An arginine stands out on this surface. It lies in a strand among mostly nonpolar neighbours, and the binder brings both an acid and another arginine close to it. The target is a YfiR family protein from a Campylobacterota bacterium, and the binder is a nanobody. All structures and outcomes in this document, including every change in binding, are computational predictions, not laboratory measurements.

Target sequence: MRKILFSLILTVQVLAFDTPTAAKIFNKIFNEMSMQTPIRVYCINAKYQKVIQLAKDLKLEKNVTFADIVLVDALSEIPKGKHPIIFTTNLSVFRKNTHAIGAFYWEHGRPKIVFLQSRLQKHNITLSKSFQRYIVKELP
Starting binder sequence: DVQLVESGGGLVQPGGSLRLSCAASESISDSDYMAWYRQGPGEQRELVAVIIIFDLTTYADSVKGRFTISRDNAKNMVYLLMSNLRPEDTAVYYCNRGGERPWGQGTQVTVSS

A model of the two together, with the target as the first chain:
């Protein structure tokens, strides 16, 4: 007897991370950092380039010298030489690179967003009032 | 473990509306994601709607434009507003945080013509 029923079981994490949803998330995050739109994002990661292209107020920037912010998922994606502040999707990058002012990452199927207070101060970044709750004093 | 108590189900005619409520025993963080699932007779539990960080929402295709998920984190409440109900929406509806156990008892919605 052949099973004909195809069941697609979607987890909340899978739904939250589809490209249109991720675009809305990063659009919100970067808008709360007191930057002028369009916010120019340097990113070599192909998945996140698609996210940036769908985001309403973000613009994919091919030249790091014109970027307002760098988005990375791995240490290997960090530009060599001078670059602006980093936002990362990788907790290890956040822990290891002092230019990574914040992170959006998954922990046990739950999204987390953090900004390190000392790095915000060092780079003179002011978060909106609603984002103050994501500021931490110590690395997670 | 967080306990989730669903309520607001009932018998309704096709085209009708219901609002489901979910009371959480613990604080719901704005970074938590909350979801409604449903399970029809003899069927697997399926995801219906999810609300995540920044109150972003996603819906199963079968309910888009008819159902609205919302929450009030100050009250530890999650809601599902269901409109233009169809017999195919008949199911036990469950609220859940991120697919975590345990599941609540659910609330029965019956759409009968």
């Amino acid at each position: 007897m052949r099973k004909i029923l195809f069941s697609l079981i979607l987890t909340v994490q899978v739904l939250a991370f589809d490209t249109p949803t991720a675009a809305k998330i990063f659009n919100k995050i970067f808008n709360e950092m007191s930057m002028q739109t369009p916010i120019r994002v340097y990113c070599i990661n192909a998945k996140y380039q698609k996210v940036i292209q769908l985001a309403k107020d973000l613009k994919l920037e091919k030249n790091v010298t014109f970027a307002d912010i760098v988005l990375v998922d791995a240490l290997s994606e960090i530009p060599k030489g001078k670059h602006p502040i980093i936002f990362t999707t990788n907790l290890s990058v956040f822990r290891k690179n002092t230019h990574a002012i914040g992170a959006f990452y998954w922990e046990h199927g739950r999204p987390k967003i953090v900004f390190l207070q000392s790095r915000l101060q060092k780079h003179n970044i002011t978060l909106s009032k609603s984002f103050q709750r994501y500021i931490v004093k110590e690395l997670p | 473990d967080v306990q989730l108590v669903e309520s607001g189900g009932g018998l309704v005619q096709p085209g009708g509306s219901l609002r489901l409520s979910c009371a959480a025993s613990e604080s719901i963080s704005d970074s938590d994601y909350m979801a409604w699932y449903r399970q029809g007779p003899g069927e697997q539990r399926e995801l219906v709607a999810v609300i995540i960080i920044f109150d972003l929402t996603t819906y199963a295709d079968s309910v888009k434009g008819r159902f609205t998920i919302s929450r009030d984190n100050a009250k530890n409440m999650v809601y599902l507003l269901m409109s233009n109900l169809r017999p195919e929406d008949t199911a036990v509806y469950y609220c859940n945080r991120g697919g975590e156990r345990p599941w609540g008892q659910g609330t029965q919605v019956t759409v009968s013509s």

Residues are numbered sequentially along each chain. The distinctive arginine is target Arg110. Binder Asp32, in CDR1, forms a salt bridge with it, while binder Arg97, in CDR3, places a like charge nearby. Also in CDR1, binder Asp30 pairs with target Arg133. Binder CDR2 supplies a largely nonpolar surface: Phe54 lies against target Lys28, Ile29, Phe131 and Tyr134, and Leu56 against target Lys24 and Ile25. The starting nanobody is the first incumbent, and each variant is compared with the incumbent of its moment.

### D32W with Y33F

Binder Asp32 holds its salt bridge to target Arg110. Its neighbour Tyr33 rests against target Trp106, Gly109, Arg110 and Pro111, and hydrogen-bonds to the backbone of Gly109. What happens when D32W and Y33F make both positions nonpolar or nearly so?

The modelled interaction stays about as strong, so the incumbent is kept. Trp32 now meets target Ile25, Phe104 and Pro111, while Phe33 turns to Val12 and Phe17 as the pose shifts. New nonpolar contact may offset the lost salt bridge and hydrogen bond, though the pair cannot show what either mutation does alone.

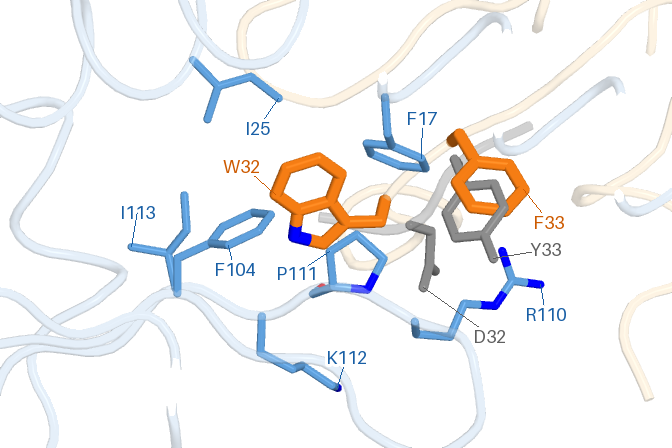
Close-up of D32W and Y33F, with the old side chains in gray, the new ones in orange and the target's residues, including Ile25, Phe104, Arg110 and Pro111, in blue. Each close-up shows one of several predicted models, with close polar atoms joined by dashes; the text follows the consensus of the predictions, so the two can differ.

### Y33T with L56M

Now Y33T trades the same binder tyrosine for a small polar residue, and L56M swaps one flexible nonpolar side chain for another. Leu56 starts against target Lys24 and Ile25. Does the smaller residue at 33 cost anything?

As a predicted binder, this variant is level with the incumbent, which remains in place. Thr33 keeps the hydrogen bond to the backbone of target Gly109 but loses the tyrosine's broad contact. Met56 keeps both of its neighbours and adds target Thr21. Losses and gains seem to balance, but which mutation contributes what is unresolved.

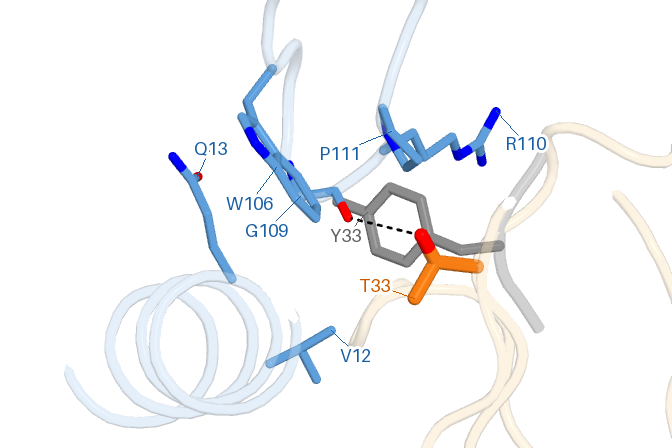
Close-up of Y33T, with target Trp106, Gly109, Arg110 and Pro111 among the residues drawn.

### Y33P

Here binder Tyr33 changes alone. Y33P removes the aromatic ring and the hydroxyl, and with them the means to hydrogen-bond to Gly109. Can proline, small and rigid, do the job at this spot?

The variant is a better predicted binder and becomes the new incumbent, carrying Y33P forward. Pro33 sits against target Val12, Arg110 and Pro111, and Phe54 gains target Ile113. Yet contacts also disappear, including Asp30's hydrogen bond to target Tyr134, so the contact changes alone don't explain the gain. Proline's rigidity may help by steadying the loop.

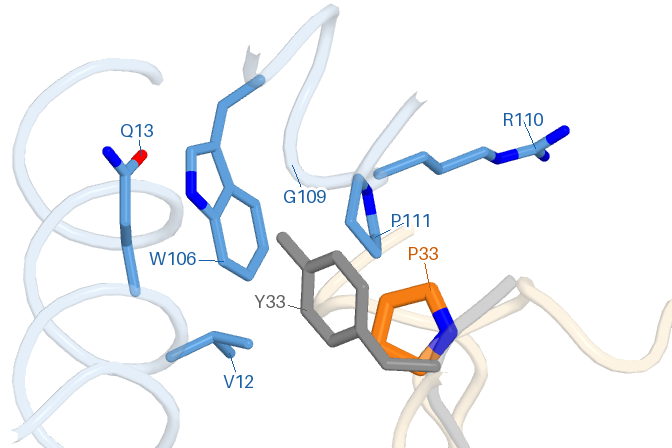
Close-up of Y33P, with target Val12, Gly109, Arg110 and Pro111 among the residues drawn.

### I52P

Binder Ile52, in CDR2, lies against target Ala16 in the new incumbent. I52P brings a second proline into the paratope. Does what suited one loop suit another?

The modelled interface deteriorates badly, and the incumbent stands. The pose shifts, leaving Pro52 only at the edge of target Pro111 and away from Ala16. The likely cost is the loss of isoleucine's nonpolar contact.

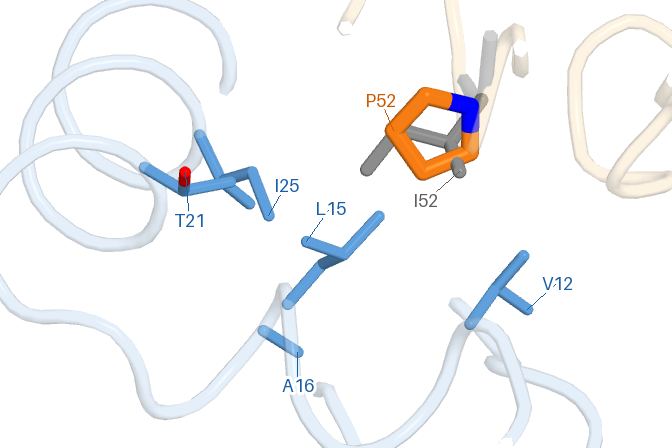
Close-up of I52P, with target Val12, Leu15, Ala16, Thr21 and Ile25 drawn.

### V50A, F54K and L56K

Three CDR2 positions change at once. Binder Val50 lies just within reach of target Leu15 and Ala16. Phe54 sits among target Ile25, Lys28, Ile29, Ile113 and Phe131, and Leu56 meets Lys24 and Ile25. V50A trims a side chain, while F54K and L56K install positive charges. How does the target's helix receive them?

This variant is predicted to bind much worse, so none of its mutations is kept. The model gives no placement firm enough to read new contacts from. Two lysines arriving beside target Lys24 and Lys28 would probably be repelled, and nonpolar contact would be lost too, but the three effects cannot be separated.

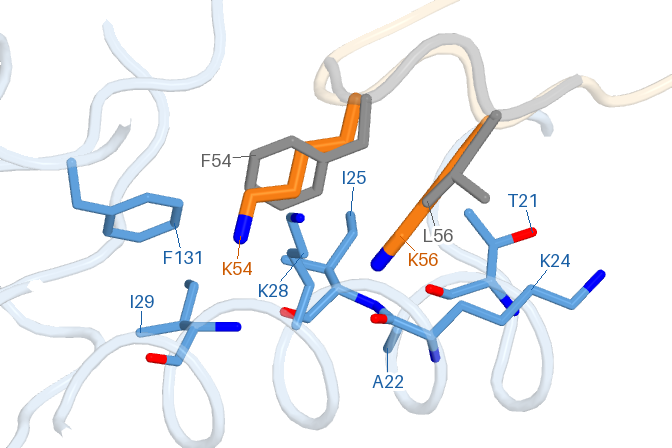
Close-up of F54K and L56K laid onto the earlier design's pose, with target Lys24, Ile25, Lys28, Ile29 and Phe131 among the residues drawn.

### S31K, L56D and G98K

If positive charge is in question beside those target lysines, what about negative? L56D puts an acid where binder Leu56 touches Lys24 and Ile25. Alongside it, S31K changes a CDR1 residue at the fringe of target Pro111, and G98K changes a CDR3 glycine at the fringe of Val12.

The modelled interaction gets much weaker, and the incumbent is unchanged. Again the predicted placement is too uncertain to describe new contacts. An aspartate could in principle attract Lys24, but it gives up leucine's nonpolar contact with Ile25. With two lysines added elsewhere, the cause remains open.

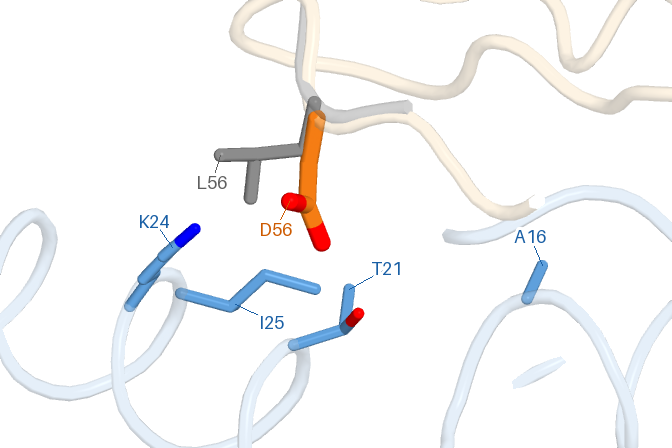
Close-up of L56D laid onto the earlier design's pose, with target Ala16, Thr21, Lys24 and Ile25 drawn.

### S31N

Binder Ser31 does little in the incumbent beyond approaching target Pro111. S31N gives it a longer polar side chain. Is there a partner within reach, and does finding one matter?

There is a partner, but the prediction hardly moves, and the incumbent is retained. Asn31 hydrogen-bonds to target Tyr134, and binder Trp103 picks up contact with target Leu8. One plausible reading is that the new hydrogen bond merely repays the cost of taking polar groups out of water.

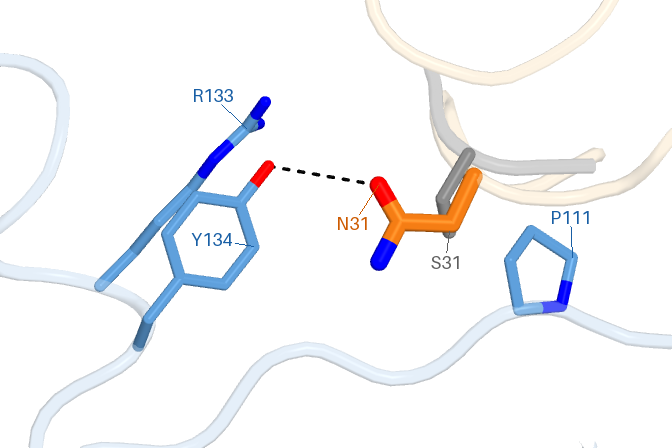
Close-up of S31N, with target Pro111, Arg133 and Tyr134 drawn.

### S31T, G98P and G99I

Position 31 changes again, this time to threonine, with two CDR3 glycines replaced as well. Binder Ser31 and Gly98 only skirt target Pro111 and Val12, and Gly99 has no steady partner. Can S31T, G98P and G99I put these quiet positions to work?

The modelled interface improves, and all three mutations are carried forward. Thr31 hydrogen-bonds to the backbone of target Pro111 and rests on Tyr134. Pro98 settles against Val12, while Ile99 only grazes His108 and Gly109. Asp30 regains its hydrogen bond to Tyr134, though Pro33 gives up Arg110. Added nonpolar surface may be helping, but the credit belongs to the set.

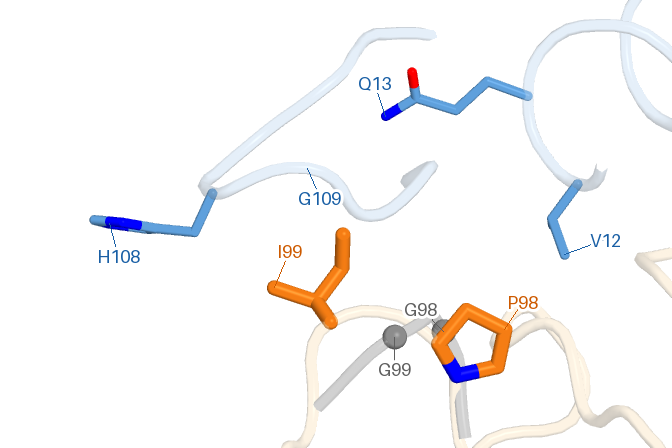
Close-up of G98P and G99I, with target Val12, Gln13, His108 and Gly109 drawn.

### D30I, P33V and L56F

Binder Asp30 now has a salt bridge with target Arg133 and a hydrogen bond to Tyr134. Pro33 touches Pro111, and Leu56 touches Lys24. D30I, P33V and L56F make all three positions nonpolar or keep them so. Can greasy contact stand in for charge here?

It is a poorer predicted binder, and the incumbent holds. Ile30 still lies against Arg133 but cannot pair with it. Val33 keeps Pro111, Phe56 adds Ile25 to Lys24, and Ile52 reaches Trp106. The missing charge at 30 is a likely contributor, although the other two mutations may share the blame.

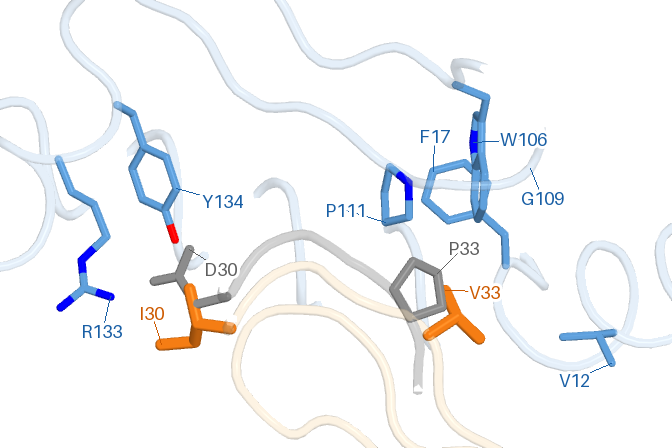
Close-up of D30I and P33V, with target Pro111, Arg133 and Tyr134 among the residues drawn.

### I52L

Binder Ile52 touches target Ala16 and Phe17. I52L keeps the size and the nonpolar character, and only moves the branch point of the side chain. Is that enough to matter?

The variant is predicted to bind worse, so isoleucine stays. Leu52 touches the same two target residues, so the contacts offer no explanation. A difference in side-chain shape is possible, but nothing here confirms it.

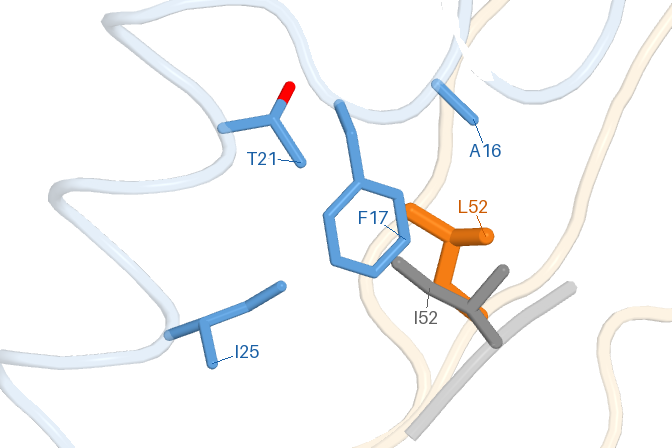
Close-up of I52L, with target Ala16, Phe17, Thr21 and Ile25 drawn.

### F54Y

Binder Phe54 lies among target Ile25, Lys28, Ile29 and Phe131. F54Y keeps the aromatic ring and adds a single hydroxyl. Would this surface tolerate it?

Predicted binding falls sharply, and the incumbent is untouched. The model no longer settles on a reliable placement, so any new contacts are unknown. The probable difficulty is a polar group introduced into a largely nonpolar setting.

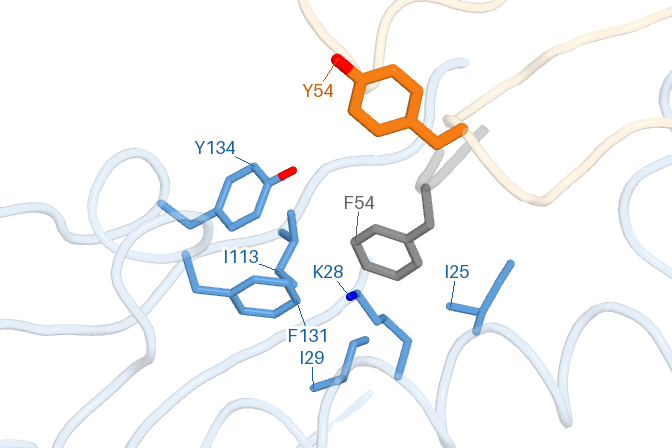
Close-up of F54Y laid onto the earlier design's pose, with target Ile25, Lys28, Ile29, Phe131 and Tyr134 among the residues drawn.

### I53P with L56F

Binder Ile53 meets target Ile25, and Leu56 meets Lys24. I53P brings proline to the middle of CDR2, while L56F offers a larger, aromatic side chain. Do the extra contacts such changes can bring add up to better binding?

They do not: the modelled interaction weakens, and neither mutation is kept. Pro53 touches Phe17 as well as Ile25, and Phe56 touches Lys28 as well as Lys24. But the pose shifts, and Ile52 loses Ala16, Pro98 loses Val12, and Glu100 loses a salt bridge with Arg110. Those losses probably outweigh the local gains.

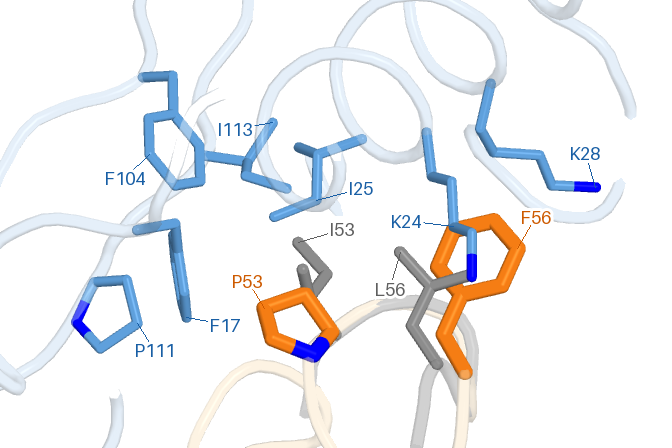
Close-up of I53P and L56F, with target Phe17, Lys24, Ile25 and Lys28 among the residues drawn.

### F54Q, R97E and I99Q

Binder Arg97 lies against target Arg110 despite their like charges, so R97E offers an opposite charge instead. F54Q, meanwhile, replaces the nonpolar phenylalanine with a polar residue, and I99Q does the same to an isoleucine at the edge of His108 and Gly109. Which way does the balance tip?

The modelled interface deteriorates severely, leaving the incumbent as it was. Glu97 does form a salt bridge with Arg110, and Gln54 hydrogen-bonds to Tyr134 and to the backbone of Ser130. Gln54 nevertheless loses Ile25 and Ile29, and Gln99 only skims Val12 and Gln13. Lost nonpolar contact is a reasonable suspect, but this combination cannot show what R97E does by itself.

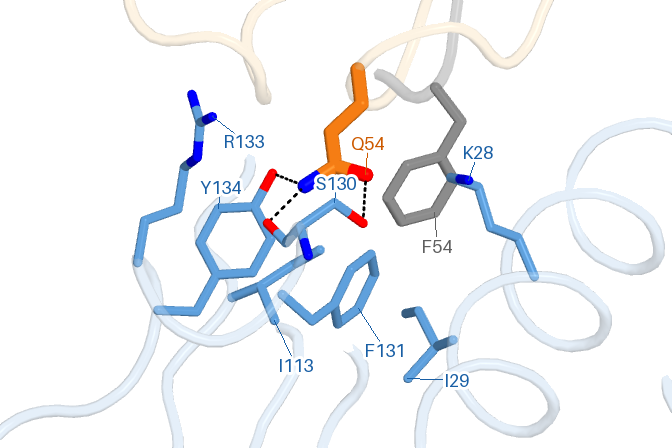
Close-up of F54Q, with target Lys28, Ile29, Ser130, Phe131 and Tyr134 among the residues drawn.

### F54L

Would a nonpolar side chain without a ring serve at binder position 54? F54L tests exactly that, in place of the phenylalanine that touches target Ile25, Lys28, Ile29 and Phe131.

It is a far poorer predicted binder, and Phe54 remains. Leu54 finds plenty of company in Ile25, Lys28, Ile113, Phe131 and Tyr134, but it loses Ile29, and the pose shifts. Being nonpolar is evidently not sufficient in the model; leucine's lack of an aromatic ring may be what counts.

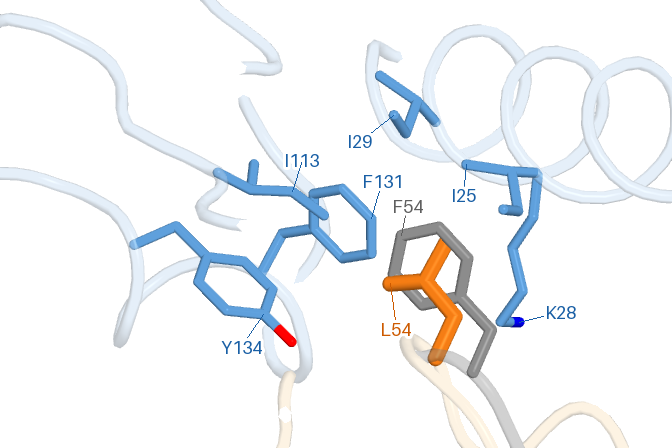
Close-up of F54L, with target Ile25, Lys28, Ile29, Phe131 and Tyr134 among the residues drawn.

### D32S

In the present incumbent, binder Asp32 only brushes target Arg110 instead of bridging to it firmly. D32S removes the negative charge but keeps a small polar side chain. Does a charge at arm's length still count?

Apparently so, since the variant is predicted to bind worse and Asp32 is retained. Ser32 also just brushes Arg110, while binder Arg97 loses its contact there. Without the aspartate, less negative charge remains to balance the two arginines, which may explain the drop.

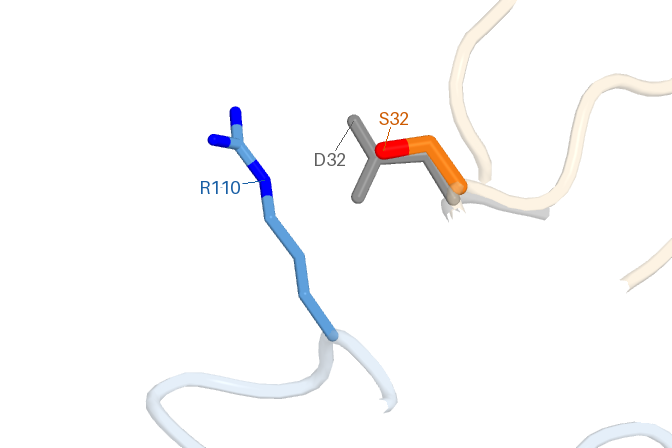
Close-up of D32S, with target Arg110 drawn.

### T31I, F54Y and T58I

Binder Thr31 hydrogen-bonds to the backbone of target Pro111 and touches Tyr134. Thr58, at the far end of CDR2, hydrogen-bonds to the backbone of Leu15 and rests on that residue. T31I and T58I replace both threonines with isoleucine, and F54Y returns in their company. Does the tyrosine fare differently in this setting?

It doesn't: the modelled interaction becomes much weaker, and the incumbent survives. The binder adopts a different pose, with Ile31 on Arg110, Tyr54 on Tyr134 alone, and Ile58 on Lys24 and Ile25. Given the result of F54Y by itself, that mutation is a likely contributor, and the lost threonine hydrogen bonds may add to it.

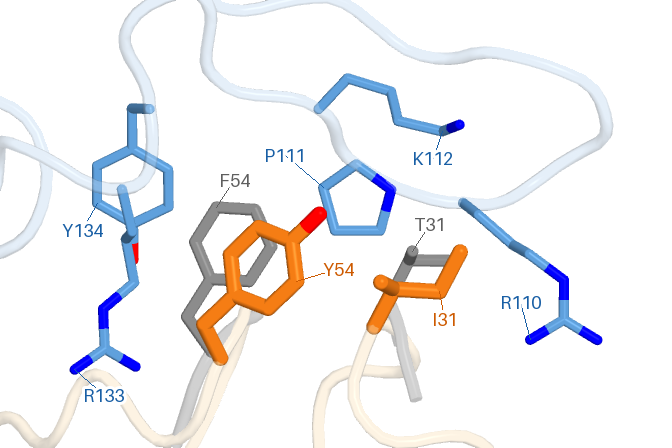
Close-up of T31I and F54Y, with the old binder laid onto the new pose and target Arg110, Pro111 and Tyr134 among the residues drawn.

### T58Y with R97L

Binder Thr58 still has its hydrogen bond to the Leu15 backbone, and Arg97 still crowds target Arg110. T58Y supplies a large aromatic residue with a hydroxyl, and R97L removes the like charge. What do size at one end and neutrality at the other achieve?

The variant is a better predicted binder and takes over as incumbent, with both mutations carried forward. Tyr58 reaches target Leu5 and Thr21 and hydrogen-bonds to Thr21. Leu97 still rests on Arg110, now without a charge of its own. The pose shifts: Leu47 gains Phe6 and Ile53 gains Phe104, while Ile52 loses Ala16 and Glu100 loses its bridge to Arg110. Relief of repulsion and Tyr58's wider contact are both plausible causes, and they remain unseparated.

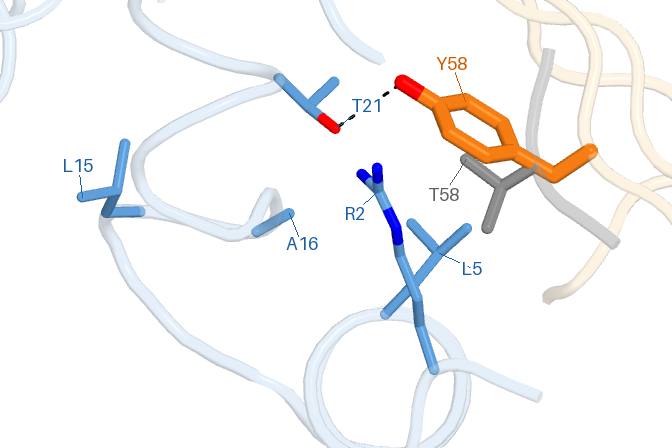
Close-up of T58Y, with target Arg2, Leu5, Leu15, Ala16 and Thr21 drawn.

### D30S with D32E

Both CDR1 acids change. Binder Asp30 has its salt bridge to target Arg133 and hydrogen bond to Tyr134, and Asp32 again bridges Arg110. D30S removes one charge, while D32E keeps the other on a longer side chain. Can the interface absorb this?

Predicted binding becomes far worse, and the incumbent keeps both aspartates. Glu32 retains the salt bridge and lies against Arg110, whereas Ser30 merely grazes Arg133 and Tyr134. The loss of charge at 30 is therefore the likelier problem, though D32E is not cleared.

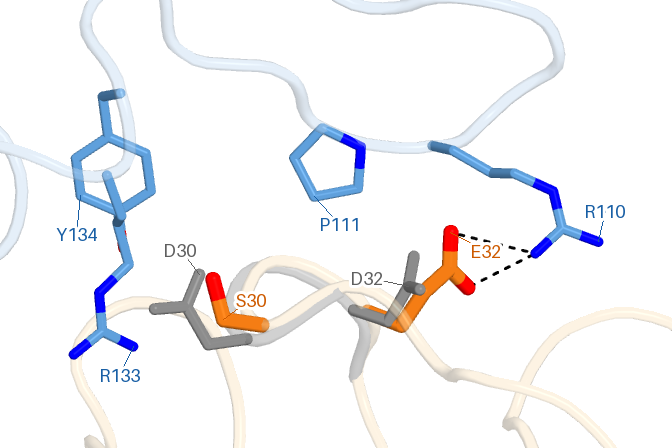
Close-up of D30S and D32E, with target Arg110, Pro111, Arg133 and Tyr134 drawn.

### The best design and what this target wants

The best design overall is the incumbent that gained T58Y and R97L. It combines S31T, Y33P, T58Y, R97L, G98P and G99I, and is predicted to bind far better than the starting nanobody.

Best binder sequence: DVQLVESGGGLVQPGGSLRLSCAASESISDTDPMAWYRQGPGEQRELVAVIIIFDLTYYADSVKGRFTISRDNAKNMVYLLMSNLRPEDTAVYYCNLPIERPWGQGTQVTVSS

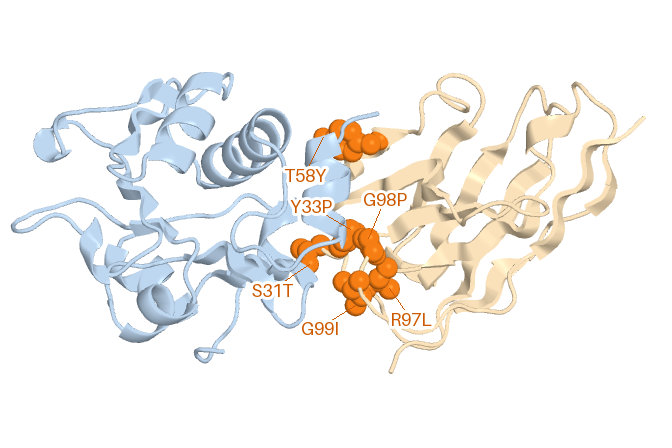
The whole final complex, with the target in pale blue, the binder in pale orange and the side chains that differ from the start as orange spheres.

The predictions favor a nonpolar centre flanked by acids. Binder position 54 is the clearest case: it wants phenylalanine, against target Ile25, Lys28, Ile29 and Phe131. Tyrosine and leucine are each predicted to be far worse there even as single changes, and lysine and glutamine appear only in variants that do much worse. Position 52 favors isoleucine over leucine and, more strongly, over proline.

At the rim, aspartate suits position 30, facing target Arg133 and Tyr134; both variants that lose it do worse, though never by that change alone. Aspartate also suits position 32 near Arg110, where serine alone is worse. Tryptophan there came out level, but alongside Y33F and in the starting background.

Proline is favored at 33, yet not throughout the paratope, as position 52 shows. Threonine at 31, proline at 98 and isoleucine at 99 are supported as a group, as are tyrosine at 58 and leucine at 97. Leucine at 56 has not been bettered, but its replacements were always tested in company. What to avoid, on this evidence, is polarity or lost aromaticity at 54, added positive charge near target Lys24 and Lys28, and giving up the CDR1 acids. New contacts alone are a poor guide, because several variants gained them and were still predicted to bind worse.